# Shaping a minibinder against an Aeromicrobium DUF3224 protein

The starting design is an 82-residue minibinder whose three helices rest against a DUF3224 domain-containing protein from Aeromicrobium. All structures and binding effects here are computed estimates that only experiments could confirm.

Target sequence: MSTETTGRFMPTGWDESVIEDIDGEGETKNGTYYPSRGVTTAKVTFQYTGDIEGTGATTYLFAYRDSKAGHADIVGYERFTGTIGGRAGSCVFRHTGSYEDGAVSDHVEVLPGLGTDELTDLAGSADVSMAGPPPEGGYEFTLTS

Starting binder: RRRRELSDAEIEELRRNSLQIADKMFPLFGPDSPAMRRFYREHAGDVGVEYSDDDSDEEERYLLFALIYLRQVIRVAQRAPR

Modelled complex:
């Protein structure tokens, strides 16, 4: 029998830096340069509410095939701290996803061996889609355990 | 549920971060897409703006998106545990 625990999240901070700039033909938006083709790292913070409640601190690598047209691969690790289904602690999520045609698809796995407190043995996964602006309260995150 | 009060510094940090986030997200979702137009219609009133699909240009929609996003993230932050 699987268990589903649902929260909502919103990005609350986003700091992205270029690692590799393949063509030198990127754009600067609000003081931040984004390569057209290249690799960036991003530190993104999240606030979760609901039956998953707390904060996430994520470091991503983005590999842009075309940053203007919205084509990139996404990998990252997130440390979540808070409560999941009333259990308090921290855990690490591994993110594997893509940004294609105006939508983000992200597969999330709870990594074994990296939990603390009541979340020490947490396992599960989630599939997250961000295909438009956030709904009220944020994007849905449902962890299936 | 009692909401946590945010300091002026916390609100300003969210404001700055929300502009950075909007720069990333606004072009991502297609500013004139049906989903974005629905978002503006549903939420413009929450920030005191009258919105019509026919009366705005892209810069006005960007600013509206950023303002709506900031309101939403402030509300989410206010609901965090003490």
């Amino acid at each position: 029998m699987s268990t589903e625990t649902t929260g909502r999240f919103m990005p609350t901070g986003w700091d992205e830096s270029v690692i590799e700039d393949i063509d030198g033909e990127g754009e600067t938006k609000n003081g931040t340069y984004y390569p057209s083709r290249g690799v960036t790292t991003a530190k993104v913070t999240f606030q979760y509410t609901g039956d998953i409640e707390g904060t996430g601190a994520t470091t991503y690598l983005f590999a842009y095939r075309d940053s203007k047209a919205g084509h990139a691969d996404i990998v990252g690790y997130e440390r979540f701290t808070g409560t999941i289904g009333g259990r308090a602690g921290s855990c690490v999520f591994r993110h594997t996803g893509s940004y294609e045609d105006g939508a983000v698809s992200d597969h999330v796995e709870v990594l074994p061996g990296l939990g603390t407190d009541e979340l020490t043995d947490l396992a599960g996964s989630a599939d997250v889609s961000m295909a438009g602006p956030p709904p009220e309260g944020g994007y849905e995150f449902t962890l299936t355990s | 549920r009692r909401r946590r009060e945010l300091s002026d510094a916390e609100i300003e940090e969210l404001r700055r971060n929300s502009l950075q986030i909007a720069d990333k997200m606004f072009p991502l979702f297609g500013p004139d897409s049906p989903a974005m137009r629905r978002f503006y219609r549903e939420h413009a009133g929450d920030v005191g703006v009258e919105y019509s699909d026919d009366d705005s240009d892209e810069e006005e929609r960007y600013l509206l998106f950023a303002l709506i996003y900031l309101r939403q993230v402030i509300r989410v932050a206010q609901r965090a545990p003490r």

Helix 1 lies along target residues P11 to W14 and reaches Y99. Helix 2 covers P133 in the target's proline-rich loop, while helix 3 packs around target M10. Each variant modifies the incumbent, the best design so far.

## Variant 1

The substitutions are D to P at position 23 and A to L at position 35. Binder D23 hydrogen-bonds to target N30, and the alanine grazes target P133.

The modelled interface deteriorates sharply. Although leucine packs against P133, proline loses the hydrogen bond and, lacking a backbone NH, probably strains helix 1.

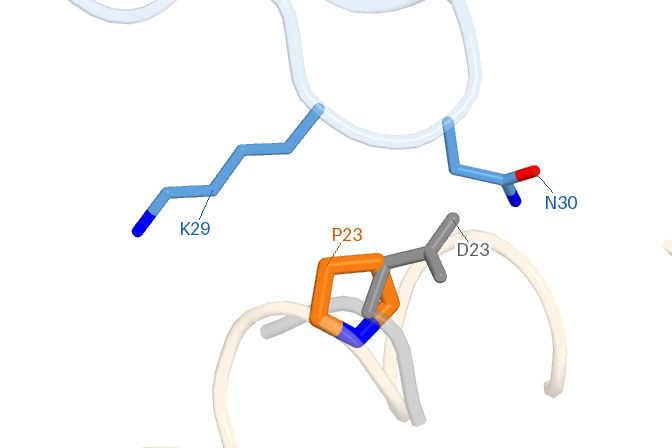
D to P at position 23 beside target K29 and N30, with the old side chain gray, the new orange and the target blue. Throughout, dashed lines are the polar contacts of just the one model drawn; only those that persist from model to model count as bonds in the text.

## Variant 2

H to Y at position 43 accompanies L to Q at position 63. The histidine brushes target E136; the leucine has no lasting target contact.

The calculation favors this variant, which becomes the incumbent. Tyrosine rests against target P135 and E136 and hydrogen-bonds to the E136 backbone, while glutamine stays unengaged. Tyrosine's longer reach may help, though its effect is not isolated.

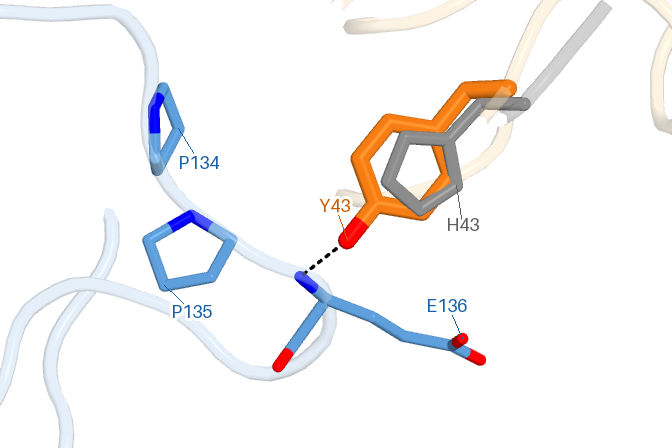
H to Y at position 43, with target P134, P135 and E136.

## Variant 3

M to V at position 25 replaces a side chain lying against target P11 and Y139. P to H at position 81 alters a loop residue skimming target E53.

The pair is disfavored by the calculation. Histidine meets E53 more fully, but valine loses methionine's contacts, probably because it is too short.

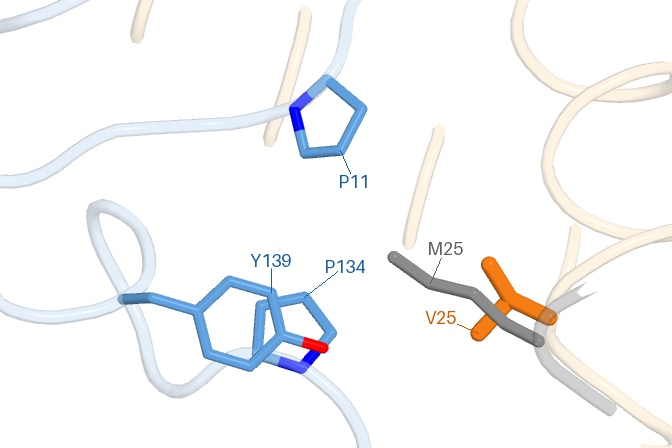
M to V at position 25, with target P11, P134 and Y139.

## Variant 4

K to S at position 24 joins F to Y at position 29. The lysine touches target W14 and Y34, forms a salt bridge with E16 and hydrogen-bonds to Y64. The phenylalanine covers target M130 through P133.

Here the modelled interface deteriorates. Serine hydrogen-bonds to target W14 and Y34, and tyrosine to target Y139 and the G132 backbone. These bonds may not repay the lost salt bridge and the cost of burying hydroxyls.

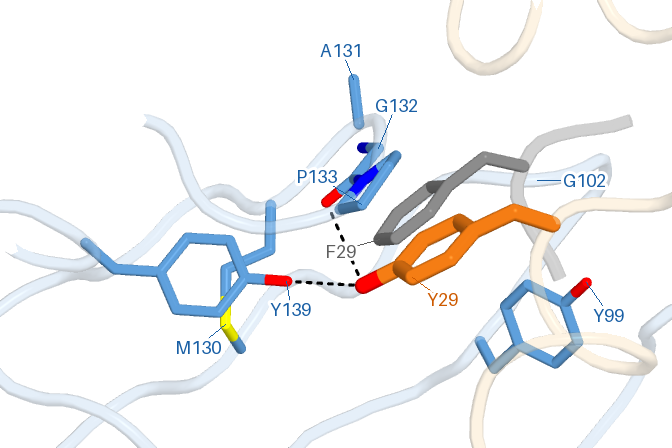
F to Y at position 29, with target G102, M130 through P133, and Y139.

## Variant 5

Next come L to G at position 28 and F to I at position 29. The leucine contacts target Y99 and V104; the phenylalanine spans target M130 through P133.

The calculation disfavors the combination. Glycine only brushes target D101 and G102, and isoleucine retains just G132. Lost nonpolar packing is the likely cause, perhaps compounded by glycine loosening the helix.

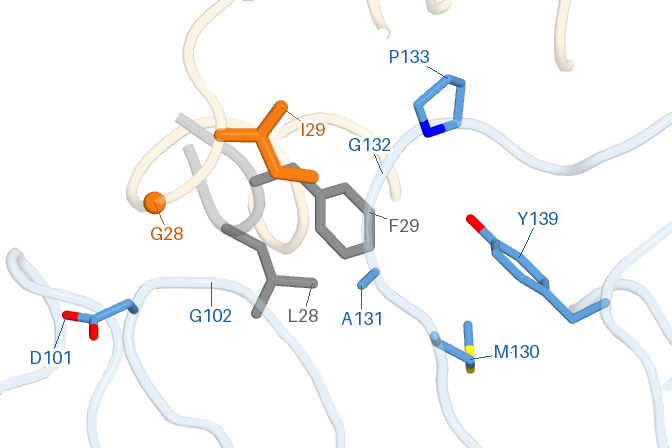
L to G at position 28 and F to I at position 29, with target D101, G102 and M130 through P133.

## Variant 6

This variant makes D to N at position 23 and P to V at position 27. The aspartate contacts target K29 and N30, while the proline just reaches target Y99.

The modelled interface improves, and both substitutions enter the incumbent. Asparagine keeps the N30 hydrogen bond and adds one to the K29 backbone. Valine packs against target Y34, and its backbone hydrogen-bonds to Y99. Either could help: asparagine can donate hydrogen bonds where aspartate cannot, and removing proline may relax the helix.

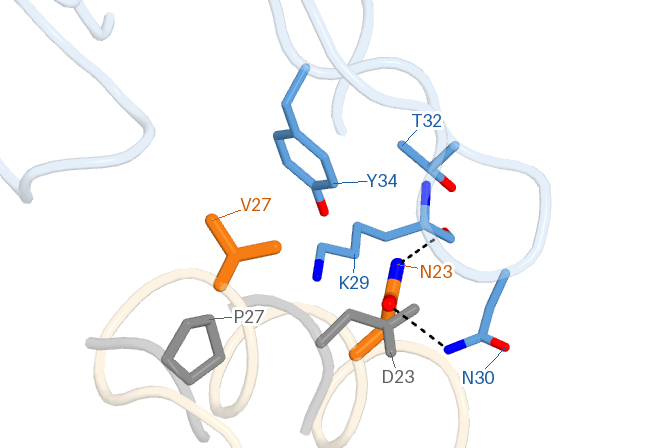
D to N at position 23 and P to V at position 27, with target K29, N30, T32 and Y34.

## Variant 7

K to A at position 24 is paired with F to W at position 29. The lysine engages target W14, E16 and Y64; the phenylalanine covers target G102 and M130 through G132.

The calculation shows little preference, so the incumbent stays. Alanine keeps only W14, while tryptophan adds target Y99 and P133 and hydrogen-bonds to the G102 backbone. The larger ring may offset lysine's lost interactions.

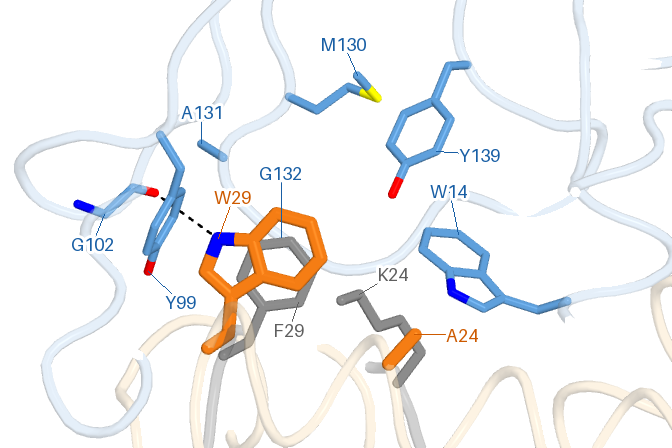
K to A at position 24 and F to W at position 29, with target W14, Y99, G102 and M130 through G132.

## Variant 8

L to I at position 28 comes with R to K at position 38. The leucine meets target Y99 through packing and a backbone hydrogen bond; the arginine has no consistent target partner.

The modelled interface holds level. Isoleucine loses that bond but preserves the packing, and the new lysine remains unengaged, suggesting that similar chemistry suffices.

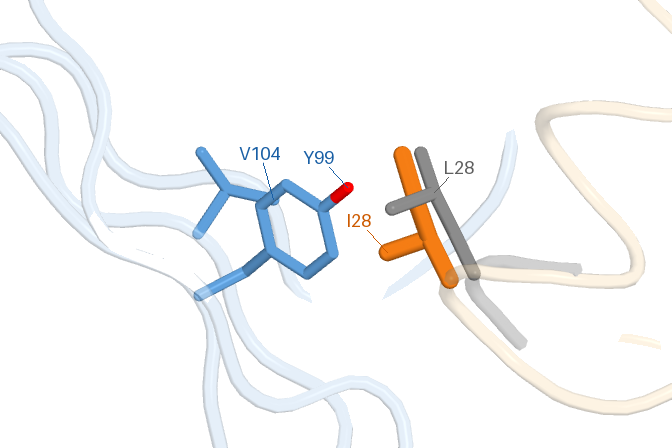
L to I at position 28, with target Y99 and V104.

## Variant 9

V to D at position 27 changes a residue touching target Y34 and Y99. Y to H at position 43 replaces the ring bonded to target E136.

The variant is neither favored nor disfavored. Aspartate keeps Y34 and forms a salt bridge with target K29, possibly balancing histidine's much lighter contact with E136.

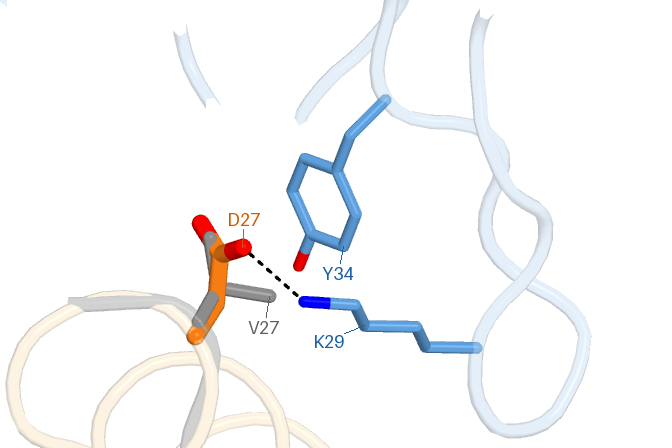
V to D at position 27, with target K29 and Y34.

## Variant 10

The substitutions are Q to W at position 20 and F to K at position 29. The glutamine grazes target W14; the phenylalanine lies over target G102 and M130 through G132.

This pair is strongly disfavored by the calculation. Tryptophan contacts target W14, E16, T32 and Y34, and lysine hydrogen-bonds to the G102 and M130 backbones. Burying a charge where a ring sat is probably costly, though tryptophan's bulk may contribute.

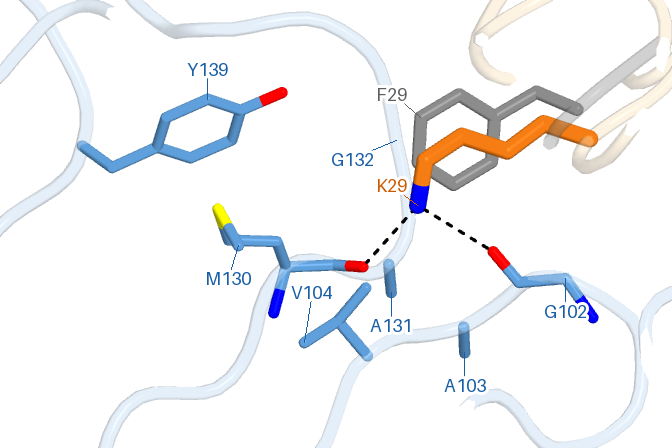
F to K at position 29, with target G102, V104, M130 through G132, and Y139.

## Variant 11

Q to V at position 20 accompanies N to V at position 23. The glutamine skims target W14, and the asparagine hydrogen-bonds to target K29 and N30.

The calculation rates this about even with the incumbent. The valines pack against those same residues, so nonpolar contact may compensate for the missing bonds.

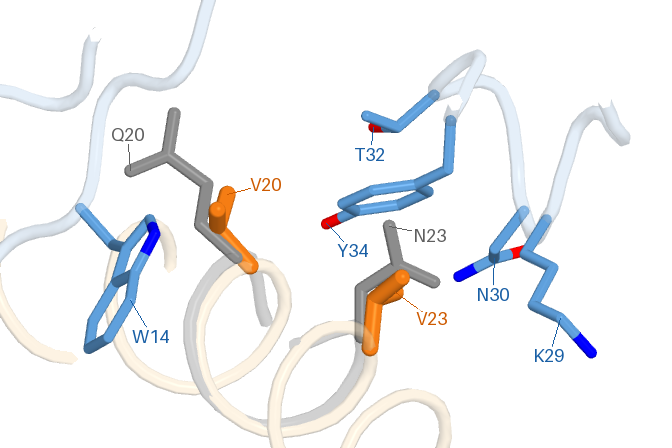
Q to V at position 20 and N to V at position 23, with target W14, K29 and N30.

## Variant 12

N to W at position 23 replaces the partner of target K29 and N30. Y to L at position 69 replaces a ring that touches target M10 and P134 and hydrogen-bonds to the P11 backbone.

The modelled interface deteriorates. Tryptophan trades N30 for target Y34, and leucine keeps only P134. Losses at either site could be responsible.

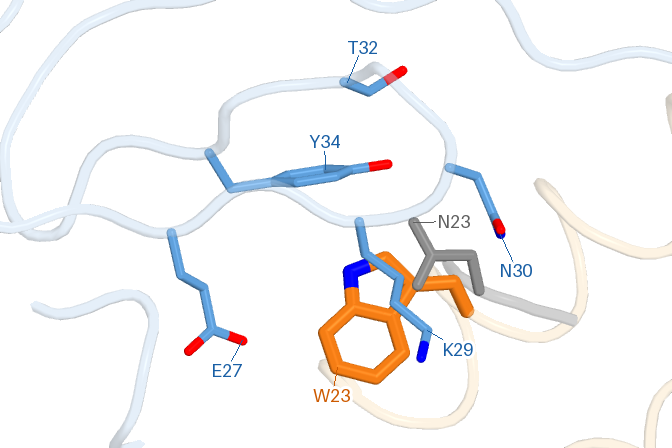
N to W at position 23, with target K29, N30, T32 and Y34.

## Variant 13

Helix 3 receives F to N at position 65 and Y to F at position 69. Binder F65 rests on target P133, and binder Y69 engages target M10, P11 and P134.

The calculation disfavors these substitutions. Asparagine loses P133, while the new phenylalanine preserves packing but cannot hydrogen-bond to P11. The missing ring, the missing hydroxyl or both probably matter.

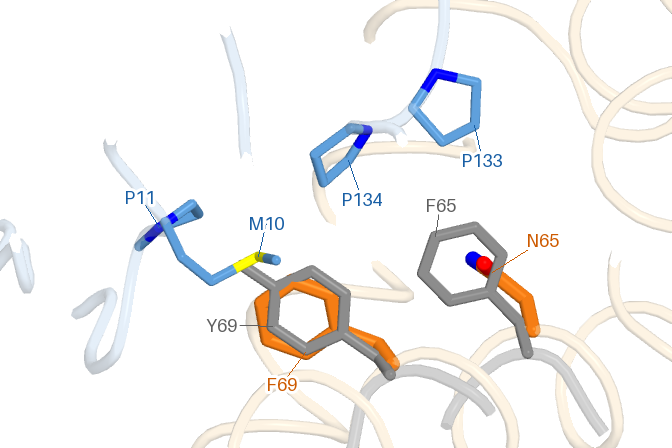
F to N at position 65 and Y to F at position 69, with target M10, P11, P133 and P134.

## Variant 14

Q to E at position 20 joins P to T at position 81. The glutamine lightly touches target W14, and the proline sits against target E53.

Overall, the modelled interface is no better or worse. Glutamate hydrogen-bonds to target T32 and threonine leaves E53, changes that may be minor or cancel out.

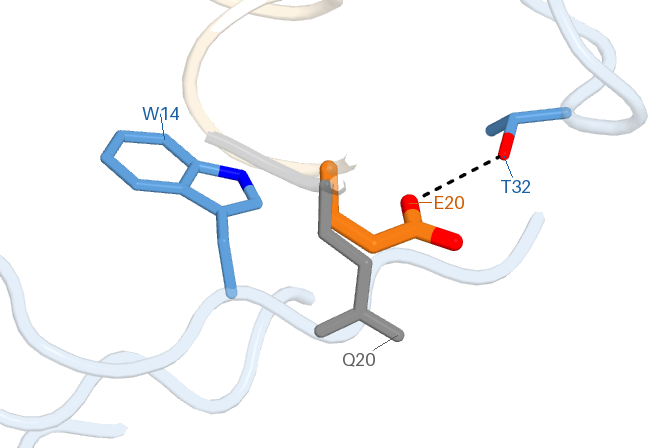
Q to E at position 20, with target W14 and T32.

## Variant 15

Helix 1 receives I to R at position 21 and K to E at position 24. The isoleucine lies along target P11 through G13; the lysine engages target W14, E16 and Y64.

The modelled interface deteriorates severely, and the binder cannot be placed reliably, leaving no contacts to interpret. Plausibly, arginine fits poorly against the strand while glutamate repels E16.

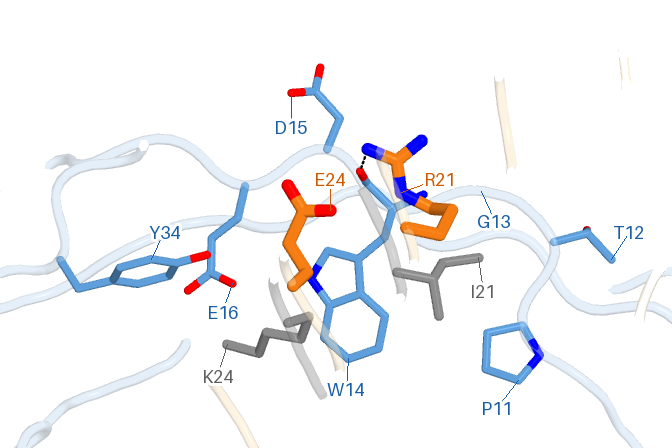
I to R at position 21 and K to E at position 24, with target P11 through E16 and Y34.

## Variant 16

Q to A at position 20 comes with E to H at position 59. The old residues brush target W14 and N30, respectively.

The calculation is essentially indifferent. Alanine still grazes W14 and histidine makes no persistent contact, suggesting that neither original side chain contributes much.

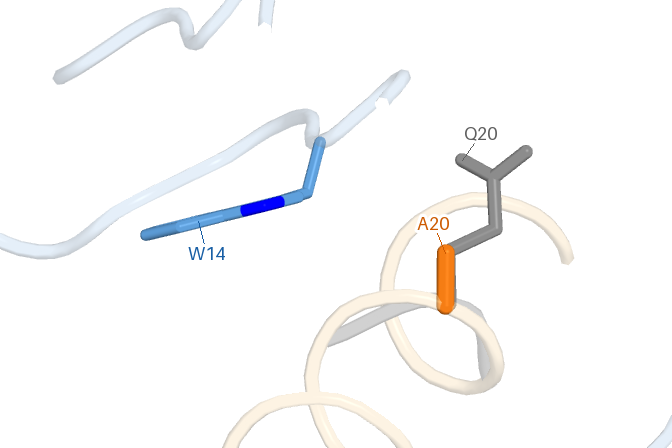
Q to A at position 20, with target W14.

## What this target wants

The best design is variant 6, which the calculation strongly favors over the start. It carries D to N at position 23, P to V at position 27, H to Y at position 43 and L to Q at position 63.

Final binder: RRRRELSDAEIEELRRNSLQIANKMFVLFGPDSPAMRRFYREYAGDVGVEYSDDDSDEEERYQLFALIYLRQVIRVAQRAPR

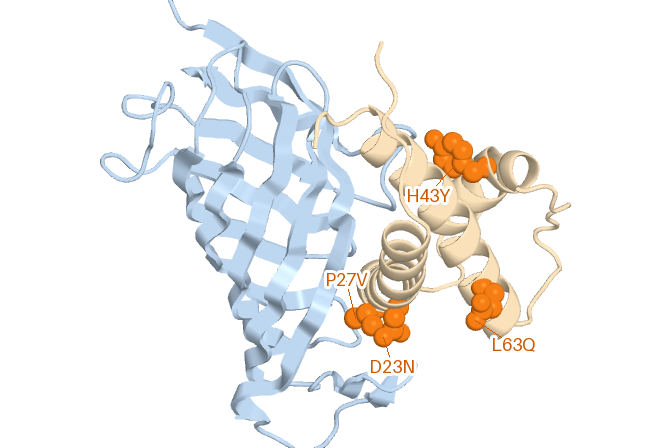
The final complex, with the target pale blue, the binder pale orange and substituted side chains as orange spheres.

On helix 1, the predictions favor nonpolar side chains at positions 21, 25 and 28, an aromatic ring at 29, and lysine at 24 facing target E16, although alanine is tolerated there alongside tryptophan at 29. Binder N23 and V27 suit the patch around target K29, N30 and Y34. On the other helices, the predictions favor binder Y43, F65 and Y69 against the target's proline-rich loop, with both tyrosines hydrogen-bonding to target backbone.

Position 20 accepts several small or medium side chains. The features to avoid, each inferred from paired substitutions, are proline at 23, a short side chain at 25, glycine at 28, positive charge at 21 or 29, and negative charge at 24.